# Side-chain changes in a minibinder against magnesium-dependent phosphatase 1-like

The target was magnesium-dependent phosphatase 1-like from *Hyalella azteca*.

Target sequence: MSRLPKLVVLDLDYTLWPFYAGHEVDYPFVQTANGDILDSSNMILKTFPESEEALELLSSTVGTMAAASSGVHAKAAEQLLQLLGWRKHFLCVEVGPGSKKTHFDIIHRKSLVAYEDMLFFDDEPRNVSEISALGATAVLVDKTDGLTIALVHEGLQRHAGRNLP

Starting binder: PSPRSRELRRLREELRRAFRALILALLAAAIESRRRRRRTGSSAAESERADREYRGLFRPAFGGYRAERRAIDREEQREEERERQ

This is the structural model for those sequences.
């Protein structure tokens, strides 16, 4: 029996974009007339090549998403999602230091989705292990590639295959 | 919203439902193929070829969905402009 997850949870830094927002790039950000996003030092911020496409795929299949970030600069992460036009995909954006488990407690309370119905993508192996132990399907992202269509496919397949004989 | 605008919204939802059904069918086939290969002891090379074949179906399915969705979005934009005139 194949099922889609009820909620996808995404890490942000080194999953959707190749930097630590507010640490490796300087908040606040601005978007120019041609659509480029600049930090306060005039560095052009680029996301991973497939991030937007992957978000569209997840939005079209699963629908509901949340962000869980161990970053310390919540305002930077929030602003970047707004400037990219990606904030609309997320029911909630949980940013703050500490274990990913803490963010997942909050996301669970806000969404009422069981961990077993969640699919999670994160670039850090410790986070993947920790969230897998909670019962979610957790998938490791390669920091050099970020979230890709191929990885979304693997995650969806892994989730849909759980509990099959 | 006009009758045409409501029809375009219904078409978009029908397209999304059809896409979700296609993705579920592709996932089910990939899962069954991988399970069968484990039971029969397929070589690593055979398993990788099969996995590549299923991955090769996934991206074009999404590409086709995106193209159809964009066509509906463009028509909806044109209809909204007509309604303002």
């Amino acid at each position: 029996m194949s099922r889609l997850p009820k909620l996808v949870v995404l890490d942000l830094d080194y999953t959707l974009w190749p930097f630590y927002a507010g640490h490796e790039v300087d908040y606040p950000f601005v978007q120019t007339a041609n659509g480029d996003i600049l930090d306060s030092s005039n560095m052009i911020l680029k996301t991973f090549p497939e991030s937007e496409e992957a978000l569209e795929l997840l939005s079209s299949t699963v629908g509901t998403m949340a962000a869980a970030s161990s970053g310390v600069h919540a305002k930077a992460a929030e602003q970047l999602l707004q400037l990219l036009g990606w904030r609309k995909h997320f029911l909630c954006v949980e940013v703050g230091p500490g274990s990913k488990k803490t963010h997942f407690d909050i996301i669970h309370r806000k969404s009422l989705v069981a961990y077993e119905d969640m699919l999670f993508f994160d670039d850090e192996p410790r986070n993947v292990s920790e969230i897998s132990a909670l019962g979610a399907t957790a998938v490791l992202v390669d920091k050099t590639d970020g979230l890709t269509i191929a990885l979304v496919h693997e995650g969806l397949q892994r989730h849909a295959g759980r509990n099959l004989p | 919203p006009s009758p045409r605008s409501r029809e375009l919204r219904r078409l978009r939802e029908e397209l999304r439902r059809a896409f979700r059904a296609l993705i579920l069918a592709l996932l089910a086939a990939a899962i069954e193929s991988r399970r069968r290969r484990r039971r029969t002891g397929s070589s690593a090379a055979e398993s990788e070829r099969a996995d590549r074949e299923y991955r090769g179906l996934f991206r074009p399915a999404f590409g086709g969905y995106r193209a159809e969705r964009r066509a509906i979005d463009r028509e909806e934009q044109r209809e909204e402009e007509r309604e303002r005139q």

All structures and binding outcomes were predicted by computer, not measured in the laboratory.

## Arg34→Leu

Arg34, in the binder's first helix, formed a salt bridge with target Glu154. Arg34→Leu weakened predicted binding, and the starting design remained the running best. Leucine found no steady partner, so losing the charge pair was the likely cost.

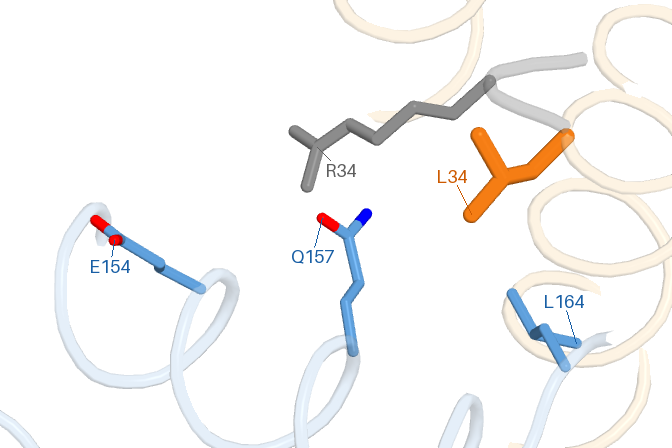
Arg34→Leu near target Glu154, Gln157 and Leu164, with the old side chain gray, the new one orange and target residues blue. The close-ups each come from a single predicted structure, whose polar contacts are dashed; the discussion ignores those that don't recur across predictions.

## Phe62→Tyr

Phe62, in the binder's second helix, lay against target Glu53, Glu56, Leu57 and Ile149. The binder bearing Phe62→Tyr underperformed the running best in the prediction. Tyrosine hydrogen-bonded to the backbone of target Glu53, but both it and binder Arg66 lost their packing against Glu56. The added hydroxyl may have disturbed a close fit.

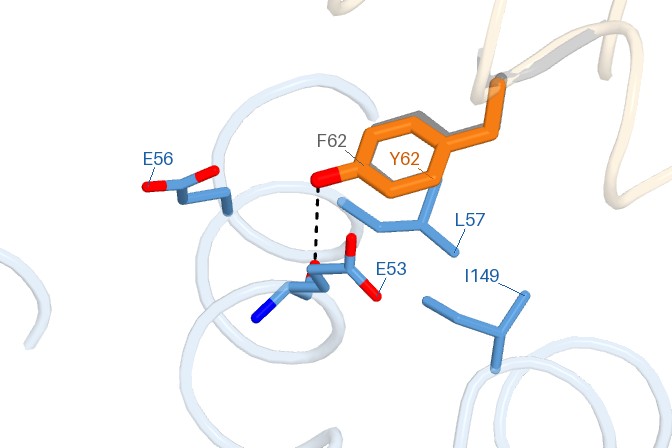
Phe62→Tyr with target Glu53, Glu56, Leu57 and Ile149.

## Leu27→Arg

Leu27, in the binder's first helix, rested on target Leu156 and Gln157. The computed effect of Leu27→Arg was strongly unfavorable for binding. No reliable bound arrangement emerged, probably because a long, charged side chain suited this partly nonpolar site poorly.

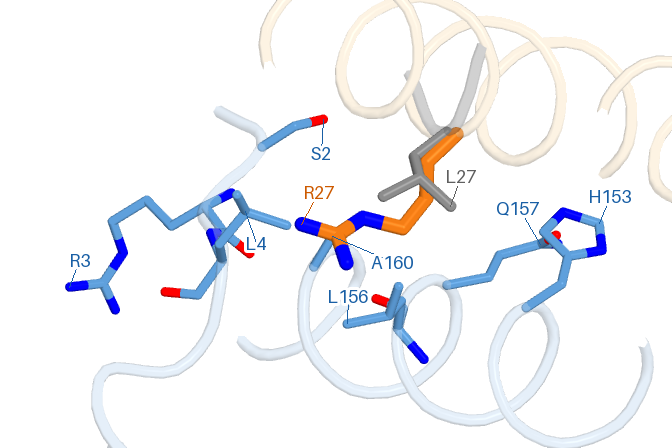
Leu27→Arg laid onto the earlier pose, near target Leu4, His153, Leu156 and Gln157.

## Phe19→Arg

The binder's first helix set Phe19 against target Leu57, Ser60 and Thr61. With Phe19→Arg in place, the modelled target was engaged far worse than by the running best. The binder could not be placed with confidence, suggesting that this patch needed the broad, nonpolar ring.

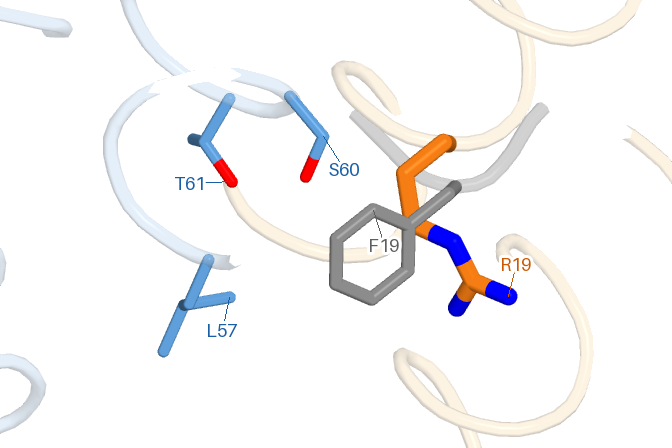
Phe19→Arg with target Leu57, Ser60 and Thr61.

## Ile31→Val

Ile31, in the binder's first helix, touched target Gln157, Ala160 and Gly161. Computationally, the binder carrying Ile31→Val bound more favorably than the running best and replaced it.

Valine kept the same partners. Neighboring binder Ala30 gained packing and a backbone hydrogen bond with target Gln157, while binder Arg16 lost its hydrogen bond to the backbone of target Ser60. The shorter side chain may have let this part of the helix settle closer.

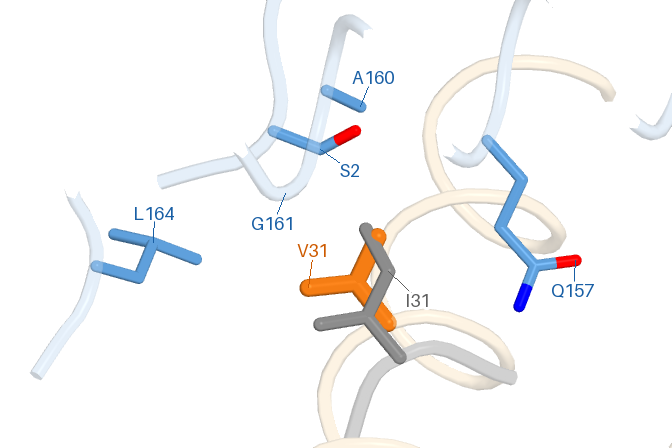
Ile31→Val near target Gln157, Ala160, Gly161 and Leu164.

## Arg55→Leu

In the running best, Arg55 of the binder's second helix leaned on target Ala150 without forming a salt bridge. Arg55→Leu strengthened predicted binding and was carried forward alongside Val31.

Leucine packed against both Ala150 and His153 of the target, and binder Arg16 regained its hydrogen bond to target Ser60. A compact hydrocarbon side chain probably covered this surface better than a flexible, charged one.

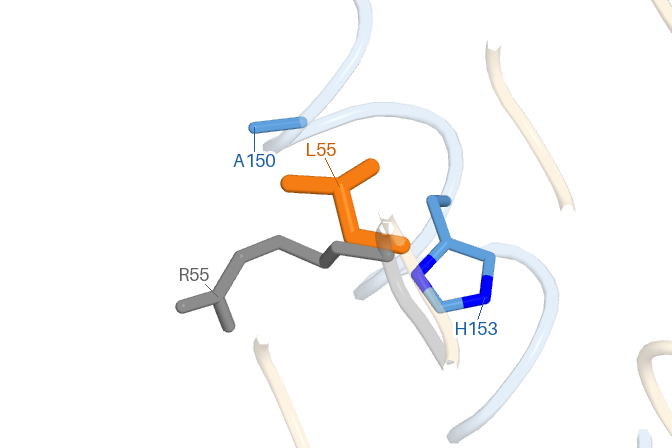
Arg55→Leu with target Ala150 and His153.

## Ser5→Leu

Ser5, early in the binder's first helix, had no lasting contact with the target. The binder bearing Ser5→Leu was predicted to perform like the running best, which was retained. Leucine also stayed clear of the target, and the hydrogen bond from binder Arg16 to target Ser60 disappeared without evident cost.

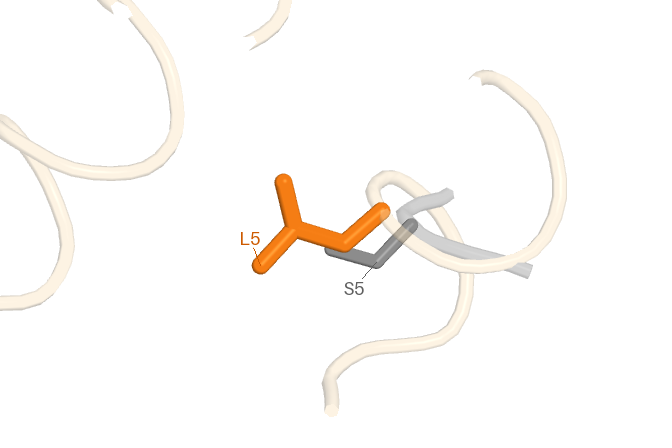
Ser5→Leu, with no target residue close enough to draw.

## Ala28→Asn

Ala28, in the binder's first helix, only grazed target Ser2. The computed effect of Ala28→Asn was neutral, and the change was not kept. Asparagine brushed target Met1 instead, apparently exchanging one marginal contact for another.

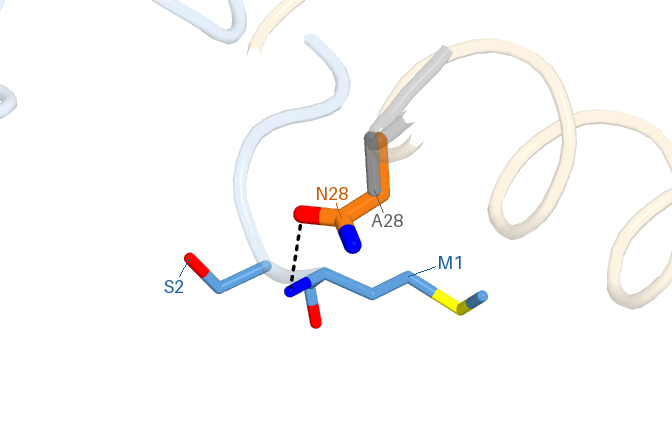
Ala28→Asn with target Met1 and Ser2.

## Gln77→Asp

Gln77, late in the binder's second helix, lay away from the target. With Gln77→Asp in place, the modelled target was engaged about as well as by the running best, which stood. Aspartate was presumably too remote for its charge to matter.

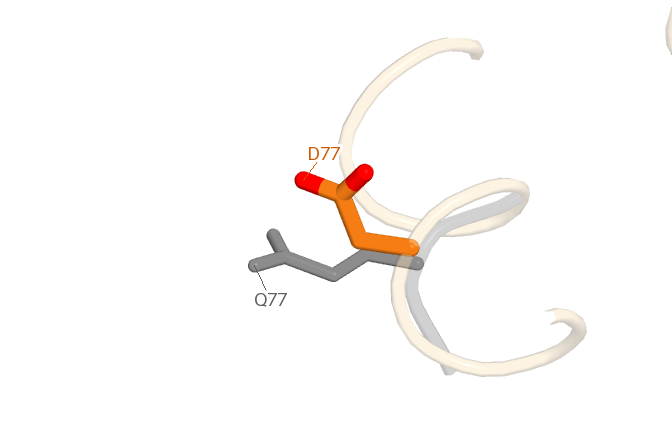
Gln77→Asp, with no target residue close enough to draw.

## Phe19→Val

Binder Phe19 still covered target Leu57, Ser60 and Thr61. Computationally, the binder carrying Phe19→Val bound far less favorably than the running best, and its placement became uncertain. Together with the arginine result, this suggested that neither length nor nonpolar character alone could replace the ring's packing surface.

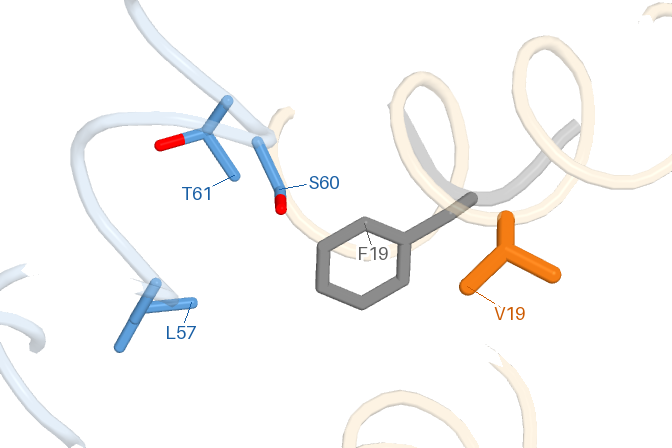
Phe19→Val laid onto the earlier pose, with target Leu57, Ser60 and Thr61.

## Glu32→Leu

Glu32, in the binder's first helix, had no steady partner on the target. Glu32→Leu left predicted binding essentially unchanged and was not adopted. Leucine found no partner either, and a new hydrogen bond from binder Arg35 to the backbone of target Gly161 brought no apparent benefit.

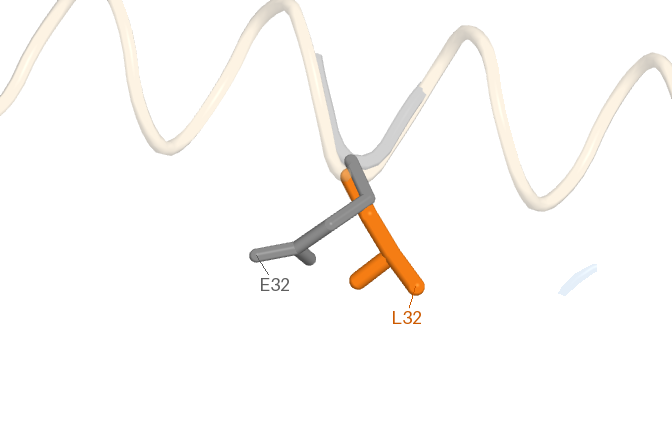
Glu32→Leu, with no target residue close enough to draw.

## Ala30→Leu

Ala30, in the binder's first helix, sat against target Gln157 and shared a backbone hydrogen bond with it. The binder bearing Ala30→Leu fell far short of the running best in the prediction.

Leucine still touched Gln157, but that bond was lost, as was the one from binder Arg16 to target Ser60. Binder Arg34 gained packing and a hydrogen bond with Gln157, and binder Val31 reached target Leu164. The extra bulk may have shifted the helix into a poorer fit despite these new contacts.

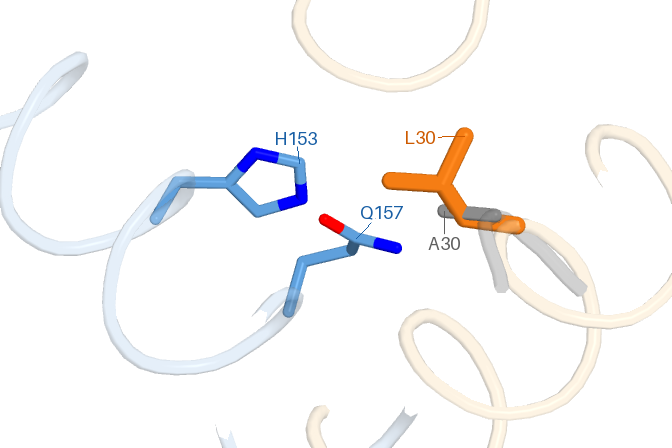
Ala30→Leu with target His153 and Gln157.

## Arg20→Leu

Arg20, in the binder's first helix, packed against target Thr61 and hydrogen-bonded to its backbone. The computed effect of Arg20→Leu was neutral, leaving the running best in place. Leucine kept the packing without the bond, and binder Leu24 lost touch with target Arg3. Neither lost interaction seemed essential.

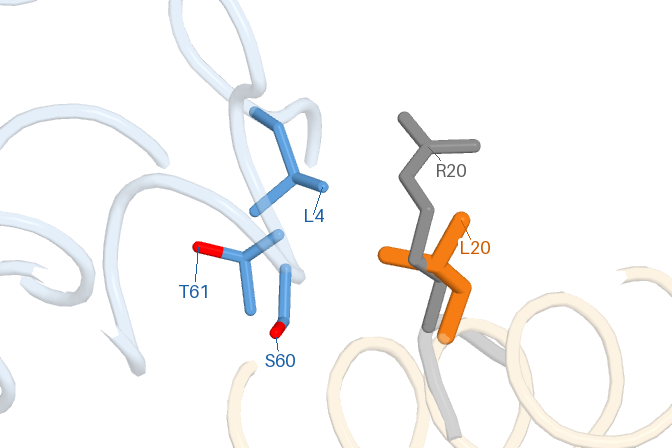
Arg20→Leu with target Leu4, Ser60 and Thr61.

## Arg59→Glu

Arg59, in the binder's second helix, rested on target Ile149; in the starting design it had also formed salt bridges with target Glu50 and Glu53. With Arg59→Glu in place, the modelled target was engaged far worse than by the running best. No dependable complex was obtained. Repulsion from the nearby glutamates was a plausible cause, perhaps compounded by lost packing.

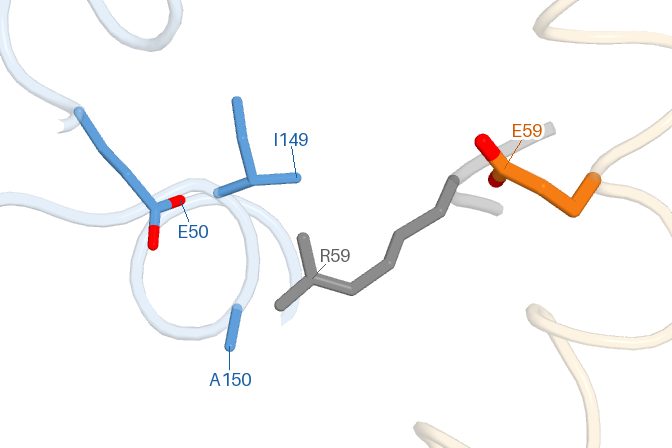
Arg59→Glu laid onto the earlier pose, with target Glu50, Ile149 and Ala150.

## Ile23→Glu

Ile23, in the binder's first helix, contacted target Thr61. Computationally, the binder carrying Ile23→Glu bound much less favorably than the running best and lacked a well-defined position. With target Leu4, Leu57 and Leu156 close by, the carboxylate would probably have had to shed water without gaining a charged partner.

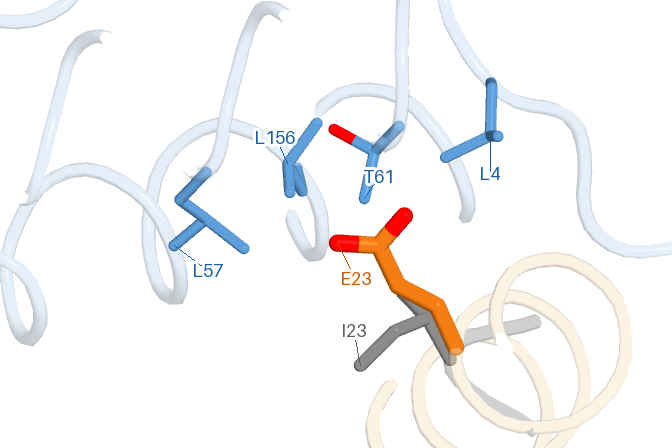
Ile23→Glu laid onto the earlier pose, with target Leu4, Leu57, Thr61 and Leu156.

## Tyr54→Glu

Tyr54, in the binder's second helix, made only glancing contact with target His153. Tyr54→Glu weakened predicted binding and was set aside. Glutamate touched His153 just as lightly. Binder Arg59 regained its salt bridge with target Glu50 and binder Arg34 packed against target Gln157, while binder Arg66 lost its packing against target Glu56. These shifts did not clearly explain the decline.

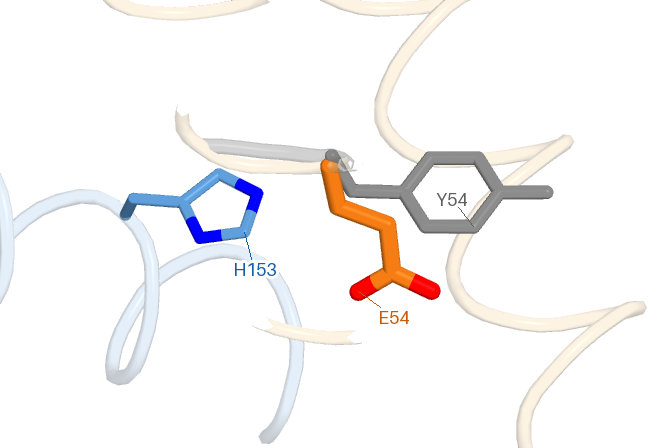
Tyr54→Glu with target His153.

## Ala28→Arg

Binder Ala28 remained at the fringe of the interface, just reaching target Ser2. The binder bearing Ala28→Arg was predicted to match the running best and did not replace it. Arginine packed against Ser2 and hydrogen-bonded to its backbone. As with asparagine, contact with the target's presumably mobile chain end seemed to count for little.

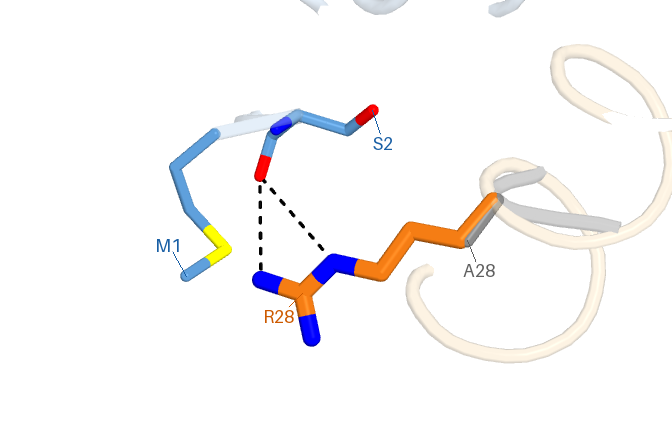
Ala28→Arg with target Met1 and Ser2.

## Leu27→Tyr

Binder Leu27 still lay against target Leu156 and Gln157. The computed effect of Leu27→Tyr was strongly unfavorable, with no trustworthy bound arrangement. Tyrosine and arginine are both larger and more polar than leucine, so the site probably had little tolerance for added bulk or polarity.

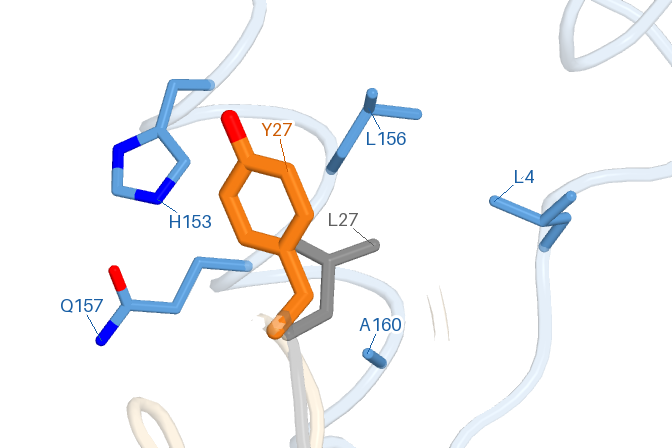
Leu27→Tyr laid onto the earlier pose, near target Leu4, His153, Leu156 and Gln157.

## What the target wants from a binder

The best design overall carried Ile31→Val/Arg55→Leu. Its interface was modelled with confidence, and its predicted binding was far better than that of the starting design.

Final binder: PSPRSRELRRLREELRRAFRALILALLAAAVESRRRRRRTGSSAAESERADREYLGLFRPAFGGYRAERRAIDREEQREEERERQ

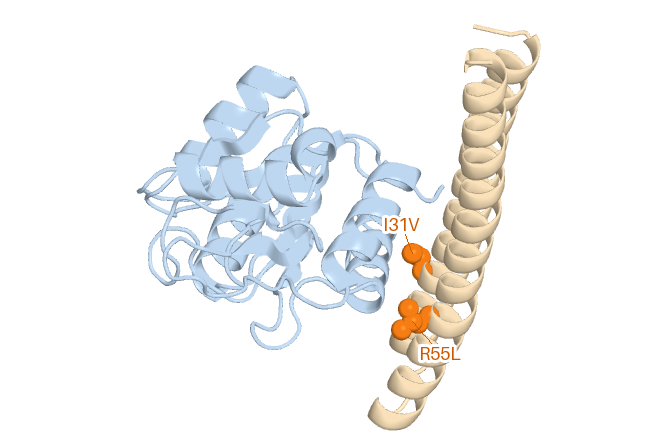
The final complex, with the target pale blue, the binder pale orange and the changed side chains as orange spheres.

The predictions favored a closely fitted nonpolar core in the binder: Phe19 and Ile23 against the target surface around Leu57 and Thr61, Leu27 against Leu156, and Phe62 against Leu57 and Ile149. Along the target helix running from Ala150 to Gly161, they favored compact binder side chains: Ala30, Val31 and Leu55.

Around that core, they favored binder Arg34 and Arg59 near the target's glutamates, and tyrosine over glutamate at binder position 54. Binder Phe58, Tyr65 and Arg66 also contacted the target, but were never varied. Binder positions 5, 20, 28, 32 and 77 tolerated the changes tried without predicted gain.

The predictions argued against charge in the core, a smaller side chain at binder position 19, larger ones at 27 and 30, a hydroxyl at 62 and an acid at 59. They rewarded side chains that fitted the surface more consistently than side chains that added a hydrogen bond.